Q: The target is a putative adenylate kinase from Methanobacteriaceae.

Target sequence: MSVILITGTPGTGKTTVSKLLSQKLSIPLVAVNDLVEEKHLYHGYDPEKGYKEVDMEDLCHELETIIINFQKDGLIIEGHLAHFLENSDLIDCVVVLRARPDILIKRLSKRNWPESKVNENVEAEALDICTFEAVENHVNKVNEVDTTDLEVEDVVDLIIKIVNGEKHIPPGDVNFLEYMYKS

Starting minibinder: GLEELEAKLEYYLKLLYELRAEFIEIVRSGDTSPETLRRFKKVLGEFFEVAGFLYETLAQIREAIKRANQ

A model of the two together, with the target as the first chain:
Amino acid sequence: MSVILITGTPGTGKTTVSKLLSQKLSIPLVAVNDLVEEKHLYHGYDPEKGYKEVDMEDLCHELETIIINFQKDGLIIEGHLAHFLENSDLIDCVVVLRARPDILIKRLSKRNWPESKVNENVEAEALDICTFEAVENHVNKVNEVDTTDLEVEDVVDLIIKIVNGEKHIPPGDVNFLEYMYKS
Amino acid sequence: GLEELEAKLEYYLKLLYELRAEFIEIVRSGDTSPETLRRFKKVLGEFFEVAGFLYETLAQIREAIKRANQ
């Protein structure tokens, strides 16, 4: 049975992909954002920004507890913070969803976010930030999936091949640095 | 001025391309020796540091353009 992390910049389709993957594999799904809200995993409040900061130490502890309880059945953990789980021995596979920055900006602009927050996330995607953070913690377990021209079903089918060991997509083929130049 | 900021941006992007290529080469080598992992973490640290400089430079460029349009 497999413990799968699905991560990526906001707007890359993590939630939709993970829900369909959970359905097809018949294994539970933990959405990190929901876990953080349900367990109140915060350690501060920024009144100027109007949001609380996630307690990464408590989040990682909660995720490890969940993994230990479900690892025999399989588990999907989804969220843009999922790859910060430090204990890589608990993880079988990390999938980083990627999306071309010009498509990502259109998706994120539909959210009720400040323009600066949209720009920061699009720039993070152009800089490979989620991939490199994931590789730092999970060196040989990271696969990159470029979702730009794929339907959700195609992305899920590809992830299933990765989980089954039929395909490996190491980091490197997705390079969006040119989109920093076009800002 | 804006010219100097754009030159900084190009310089930092060039460094990021070079550091990225080095990461990818290390990752694809499959070498997990302690020496290679230390080199990888150093290269990653340099990438994130330069990315921080790039973010600051972009913020300065956007502010300069905003002031010029007022």

A: All structures and binding changes here are computed predictions, unconfirmed by measurement.

Q: What does Phe47Tyr do in the binder's second helix?

A: Predicted affinity increases, and this mutant becomes the running best. Phenylalanine rests against target Phe132. Tyrosine keeps that contact, reaches target Leu127 and hydrogen-bonds to its backbone, while binder Ile24 also comes to touch target Phe132. The added hydroxyl probably helps by finding a polar partner without sacrificing ring packing.

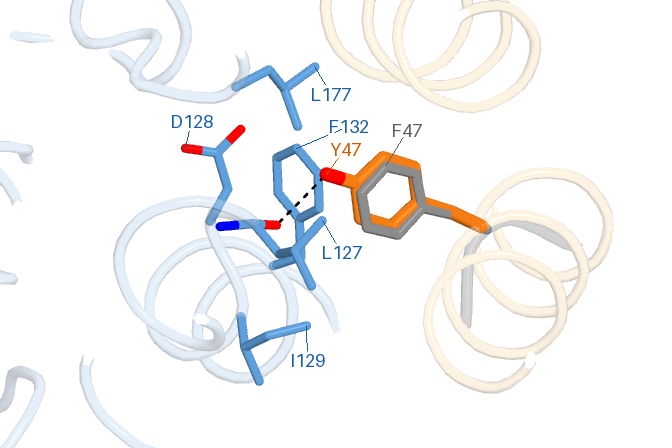
Phe47Tyr, with the old side chain gray, the new one orange, and target residues including Leu127 and Phe132 blue. Each close-up shows one of several predicted models, with close polar atoms joined by dashes; the text counts only contacts that most of the models share.

Q: And Arg28Met, in the first helix?

A: The modelled interaction gets weaker. Arginine forms a salt bridge with target Asp173 and hydrogen-bonds to the target backbone at Pro170 and Pro171. Methionine, uncharged and lacking a side-chain donor, merely leans on Pro170. Binder Ile24 and Val27 lose some packing too.

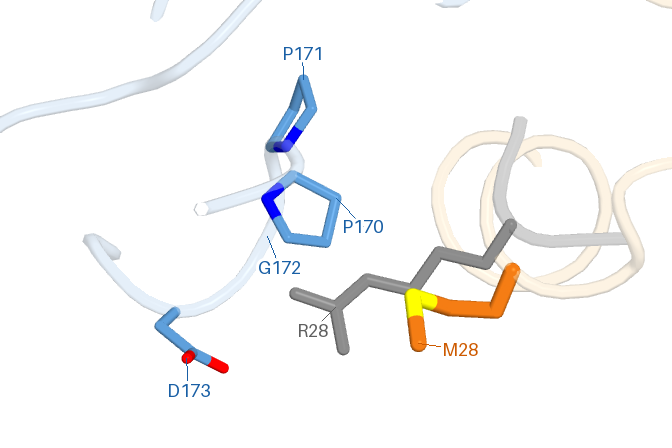
Arg28Met beside target Pro170, Pro171 and Asp173.

Q: How does Arg20Phe+Arg62Tyr fare?

A: Predicted affinity is far lower. Binder Arg20, in the first helix, pairs with target Asp128 and bonds to the backbone of target Gly172 and Val174. Binder Arg62, in the second, pairs with target Glu123. Neutral rings cannot replace those salt bridges, a likely cause, but the mutant cannot be placed reliably and neither mutation can be blamed alone.

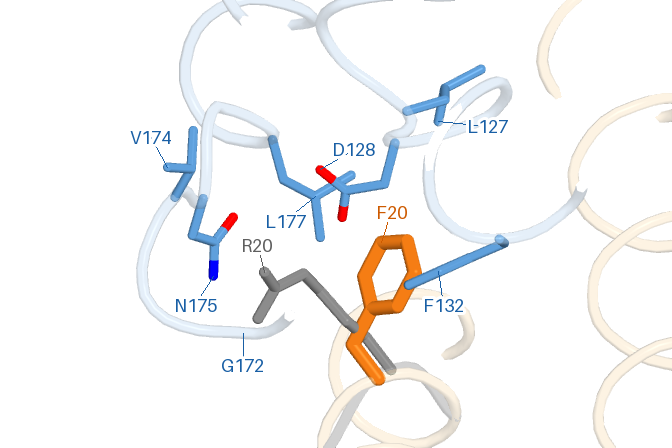
Arg20Phe, overlaid on the earlier design's pose, near target Asp128, Phe132, Gly172 and Val174.

Q: What about Arg28Asn?

A: Predicted affinity decreases. Asparagine only grazes target Pro170 and Pro171, and arginine's hydrogen bonds and salt bridge vanish. Polarity alone seems insufficient in a side chain this short and uncharged.

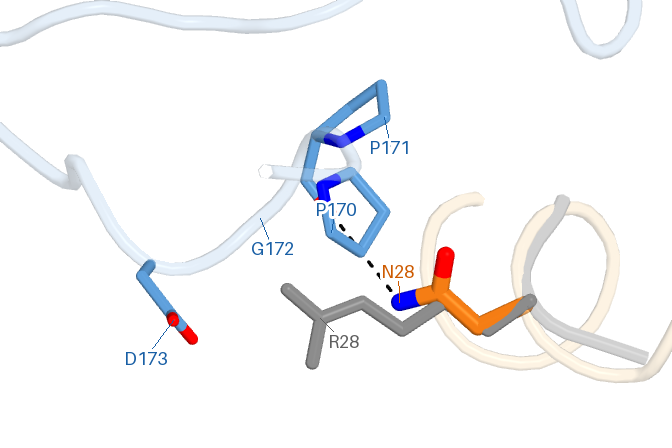
Arg28Asn with the target loop from Pro170 to Asp173.

Q: What happens with Val27Leu+Tyr47Met?

A: The pair weakens the modelled interaction. In the binder's first helix, Val27 touches target Val135 and Pro171, whereas leucine keeps only Pro171. Methionine retains target Phe132 but gives up tyrosine's packing and hydrogen bond with target Leu127. Either loss could matter.

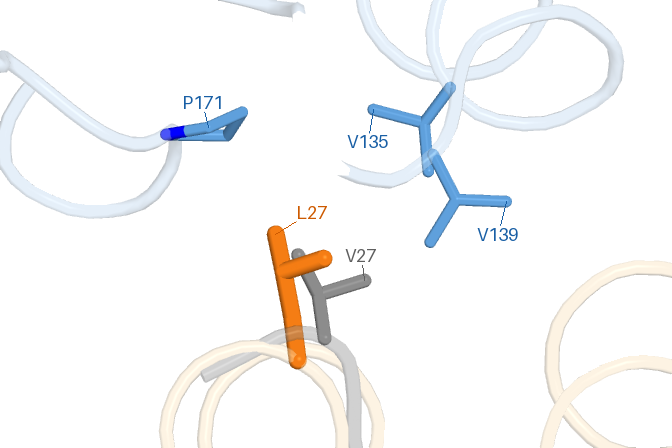
Val27Leu near target Val135, Val139 and Pro171.

Q: How about Ala51Trp, in the second helix?

A: Predicted affinity is lower. Tryptophan lies against target Leu127, which alanine hardly reaches. However, binder Arg20 and Ile24 lose target Phe132, and binder Tyr55 loses target Glu123, suggesting that the bulky ring disturbs the wider fit.

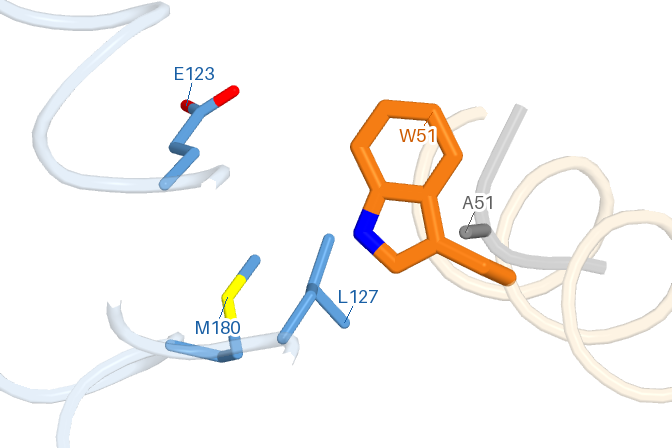
Ala51Trp with target Glu123, Leu127 and Met180.

Q: What does Arg28Lys do?

A: Predicted affinity is about the same, so arginine stays. Lysine loses the backbone hydrogen bonds but preserves the salt bridge to target Asp173. Set beside methionine and asparagine, this suggests that a long, positively charged side chain is what counts here.

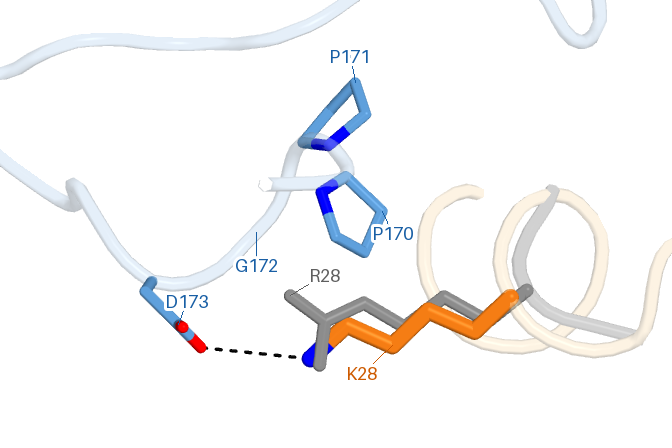
Arg28Lys beside target Pro170, Pro171 and Asp173.

Q: And Val27Trp+Leu44Val?

A: The modelled interaction gets weaker. Tryptophan keeps valine's partners and adds target Val139, Asn140 and Pro170. Shortening binder Leu44 in the second helix retains target Phe132 but drops Glu136, and binder Arg20 and Ile24 also lose packing. The new contacts apparently fail to offset the losses, though the mutations' effects cannot be separated.

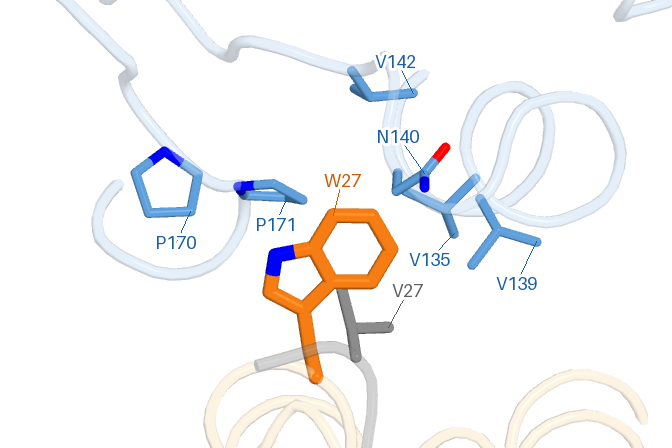
Val27Trp among target Val135, Val139, Asn140, Pro170 and Pro171.

Q: What comes of Leu16Met+Arg62Ala?

A: Predicted affinity decreases. At binder position 16, in the first helix, both side chains just brush target Leu127 and Leu177. Alanine forfeits arginine's salt bridge to target Glu123 and its contact with target Asn119, which seems the likelier cause, although it is not isolated.

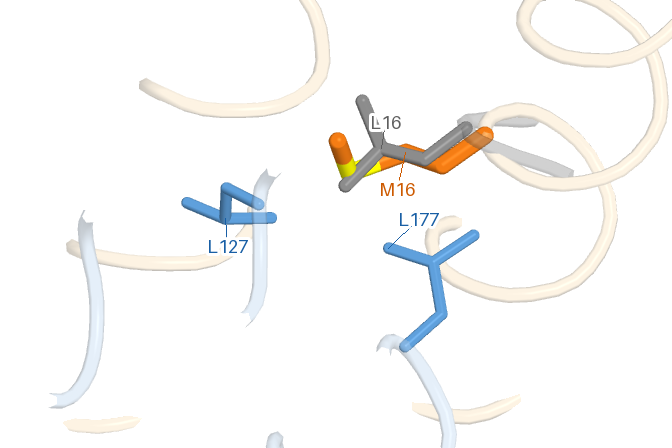
Leu16Met near target Leu127 and Leu177.

Q: How does Phe23Ile, in the first helix, compare?

A: Predicted affinity is higher, making this the running best. Phenylalanine touches target Phe132 and Val135, while isoleucine touches only Phe132, and binder Phe40 loses target Glu136. These contacts do not explain the gain.

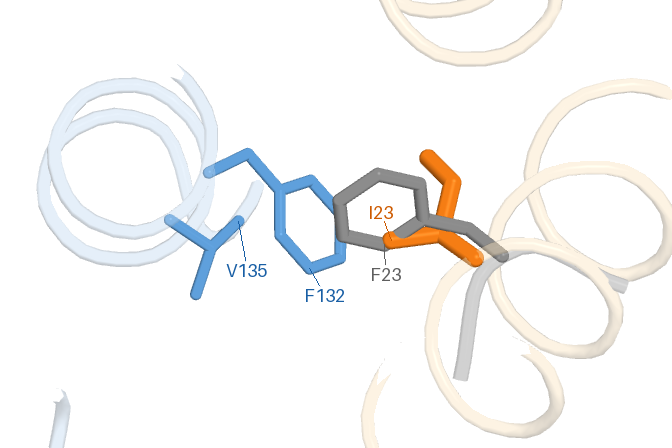
Phe23Ile beside target Phe132 and Val135.

Q: What about Phe40Leu+Tyr55Arg, both in the second helix?

A: The modelled interaction gets stronger, and both mutations join the running best. Leucine covers target Val135 and Val139, as phenylalanine does. Arginine keeps tyrosine's contact with target Leu127, turns simple packing against target Glu123 into a salt bridge, and hydrogen-bonds to the backbone of target Glu120. Binder Leu37 and Ala51 gain packing, while binder Leu54 loses some. A positive charge plausibly suits this acidic stretch, but the credit belongs to the pair.

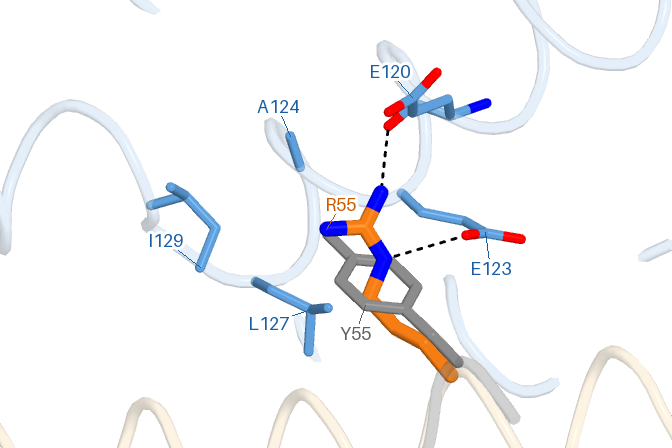
Tyr55Arg with target Glu120, Glu123 and Leu127.

Q: And Leu13Val+Leu58His, one in each helix?

A: Predicted affinity is essentially unchanged, and neither is kept. Binder Leu13 spans target Leu177, Met180 and Tyr181, but valine reaches only Tyr181. Where binder Leu58 simply touches target Glu123, histidine hydrogen-bonds to it and to the backbone of target Met180. The loss and gain may cancel.

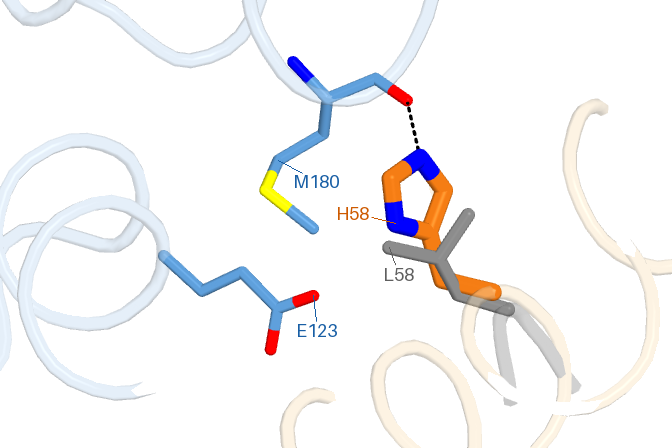
Leu58His with target Glu123 and Met180.

Q: What does Leu13Tyr+Leu54Pro do?

A: It lowers predicted affinity. Tyrosine keeps target Met180 and Tyr181 but misses Leu177. Binder Leu54 sits against target Met180, whereas proline makes no lasting contact. Lacking a backbone amide hydrogen, proline may also distort the second helix, though either mutation could contribute.

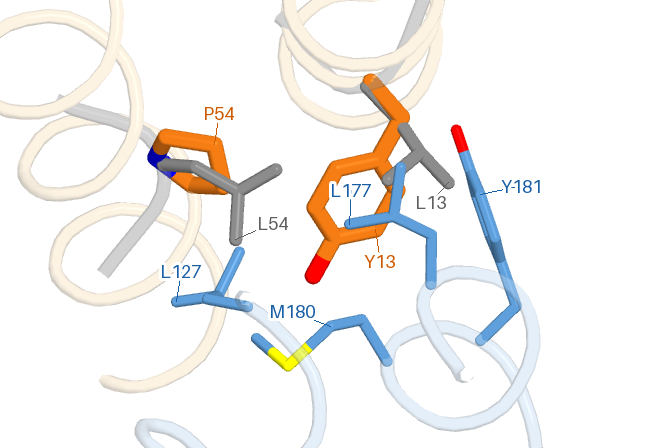
Leu13Tyr+Leu54Pro near target Leu127, Leu177, Met180 and Tyr181.

Q: How does Tyr47Gly+Arg62Ala fare?

A: The modelled interaction is weaker. Neither replacement stays in touch with the target, so the tyrosine's hold on target Leu127 and Phe132 disappears along with the arginine's salt bridge to target Glu123. Both losses probably count, and flexible glycine may loosen the helix.

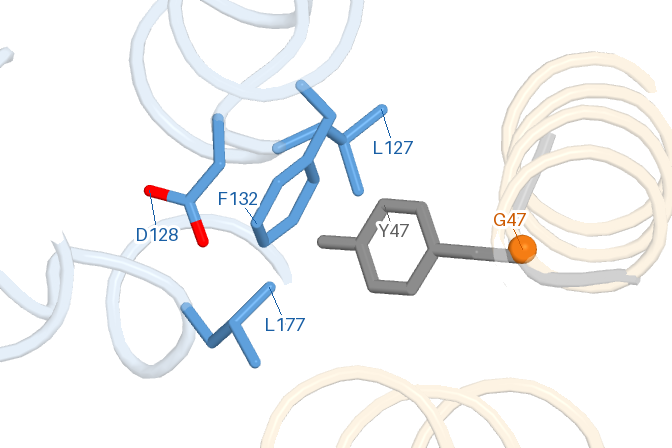
Tyr47Gly near target Leu127, Asp128 and Phe132.

Q: What about Leu16Ile?

A: Predicted affinity holds roughly steady, so leucine stays. Isoleucine settles against target Leu127 and Leu177, which leucine only skims. That may be offset by the lost hydrogen bond from binder Tyr17 to the backbone of target Glu178, and by reduced packing at binder Arg20 and Ala51.

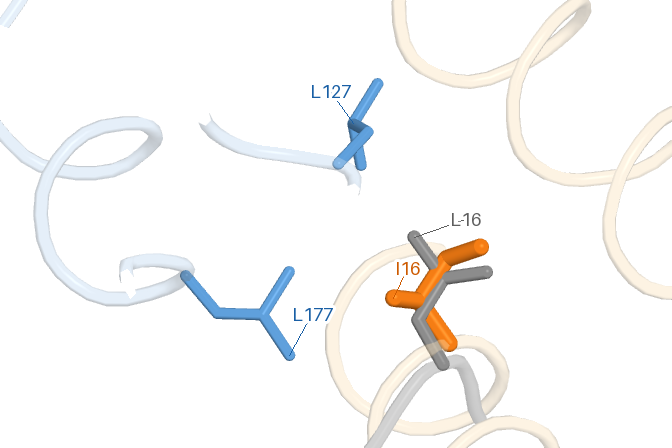
Leu16Ile beside target Leu127 and Leu177.

Q: Which design is best overall?

A: The one carrying Phe23Ile+Phe40Leu+Phe47Tyr+Tyr55Arg. Its predicted affinity is far higher than the start's, and its interface is modelled with confidence.

Final sequence: GLEELEAKLEYYLKLLYELRAEIIEIVRSGDTSPETLRRLKKVLGEYFEVAGFLRETLAQIREAIKRANQ

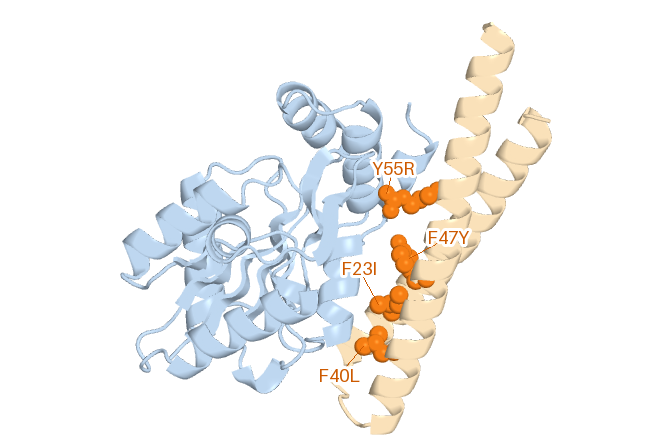
The whole final complex, with the target pale blue, the binder pale orange and side chains that differ from the start as orange spheres.

Q: What does this target want from a binder?

A: The predictions favor long, positive side chains facing its acidic residues: binder Arg20 at target Asp128, arginine or lysine at binder position 28 for target Asp173, and binder Arg55 and Arg62 at target Glu123. Of these, only position 28 is varied alone.

They also favor hydrophobic cover. Binder Tyr47 bridges target Phe132 and Leu127 while bonding to the backbone, and binder Ile23, Ile24, Leu44 and Phe48 gather around that same Phe132. Binder Val27 and Leu40 cover target Val135, and binder Leu13 and Leu54 meet target Met180.

The predictions disfavor neutral replacements for the salt-bridging arginines and tryptophan at binder position 51. Paired mutants also caution against bulk at binder position 27, removing the ring at 47, and proline or glycine within the second helix. Extra contact at one position need not raise predicted affinity when contacts elsewhere give way.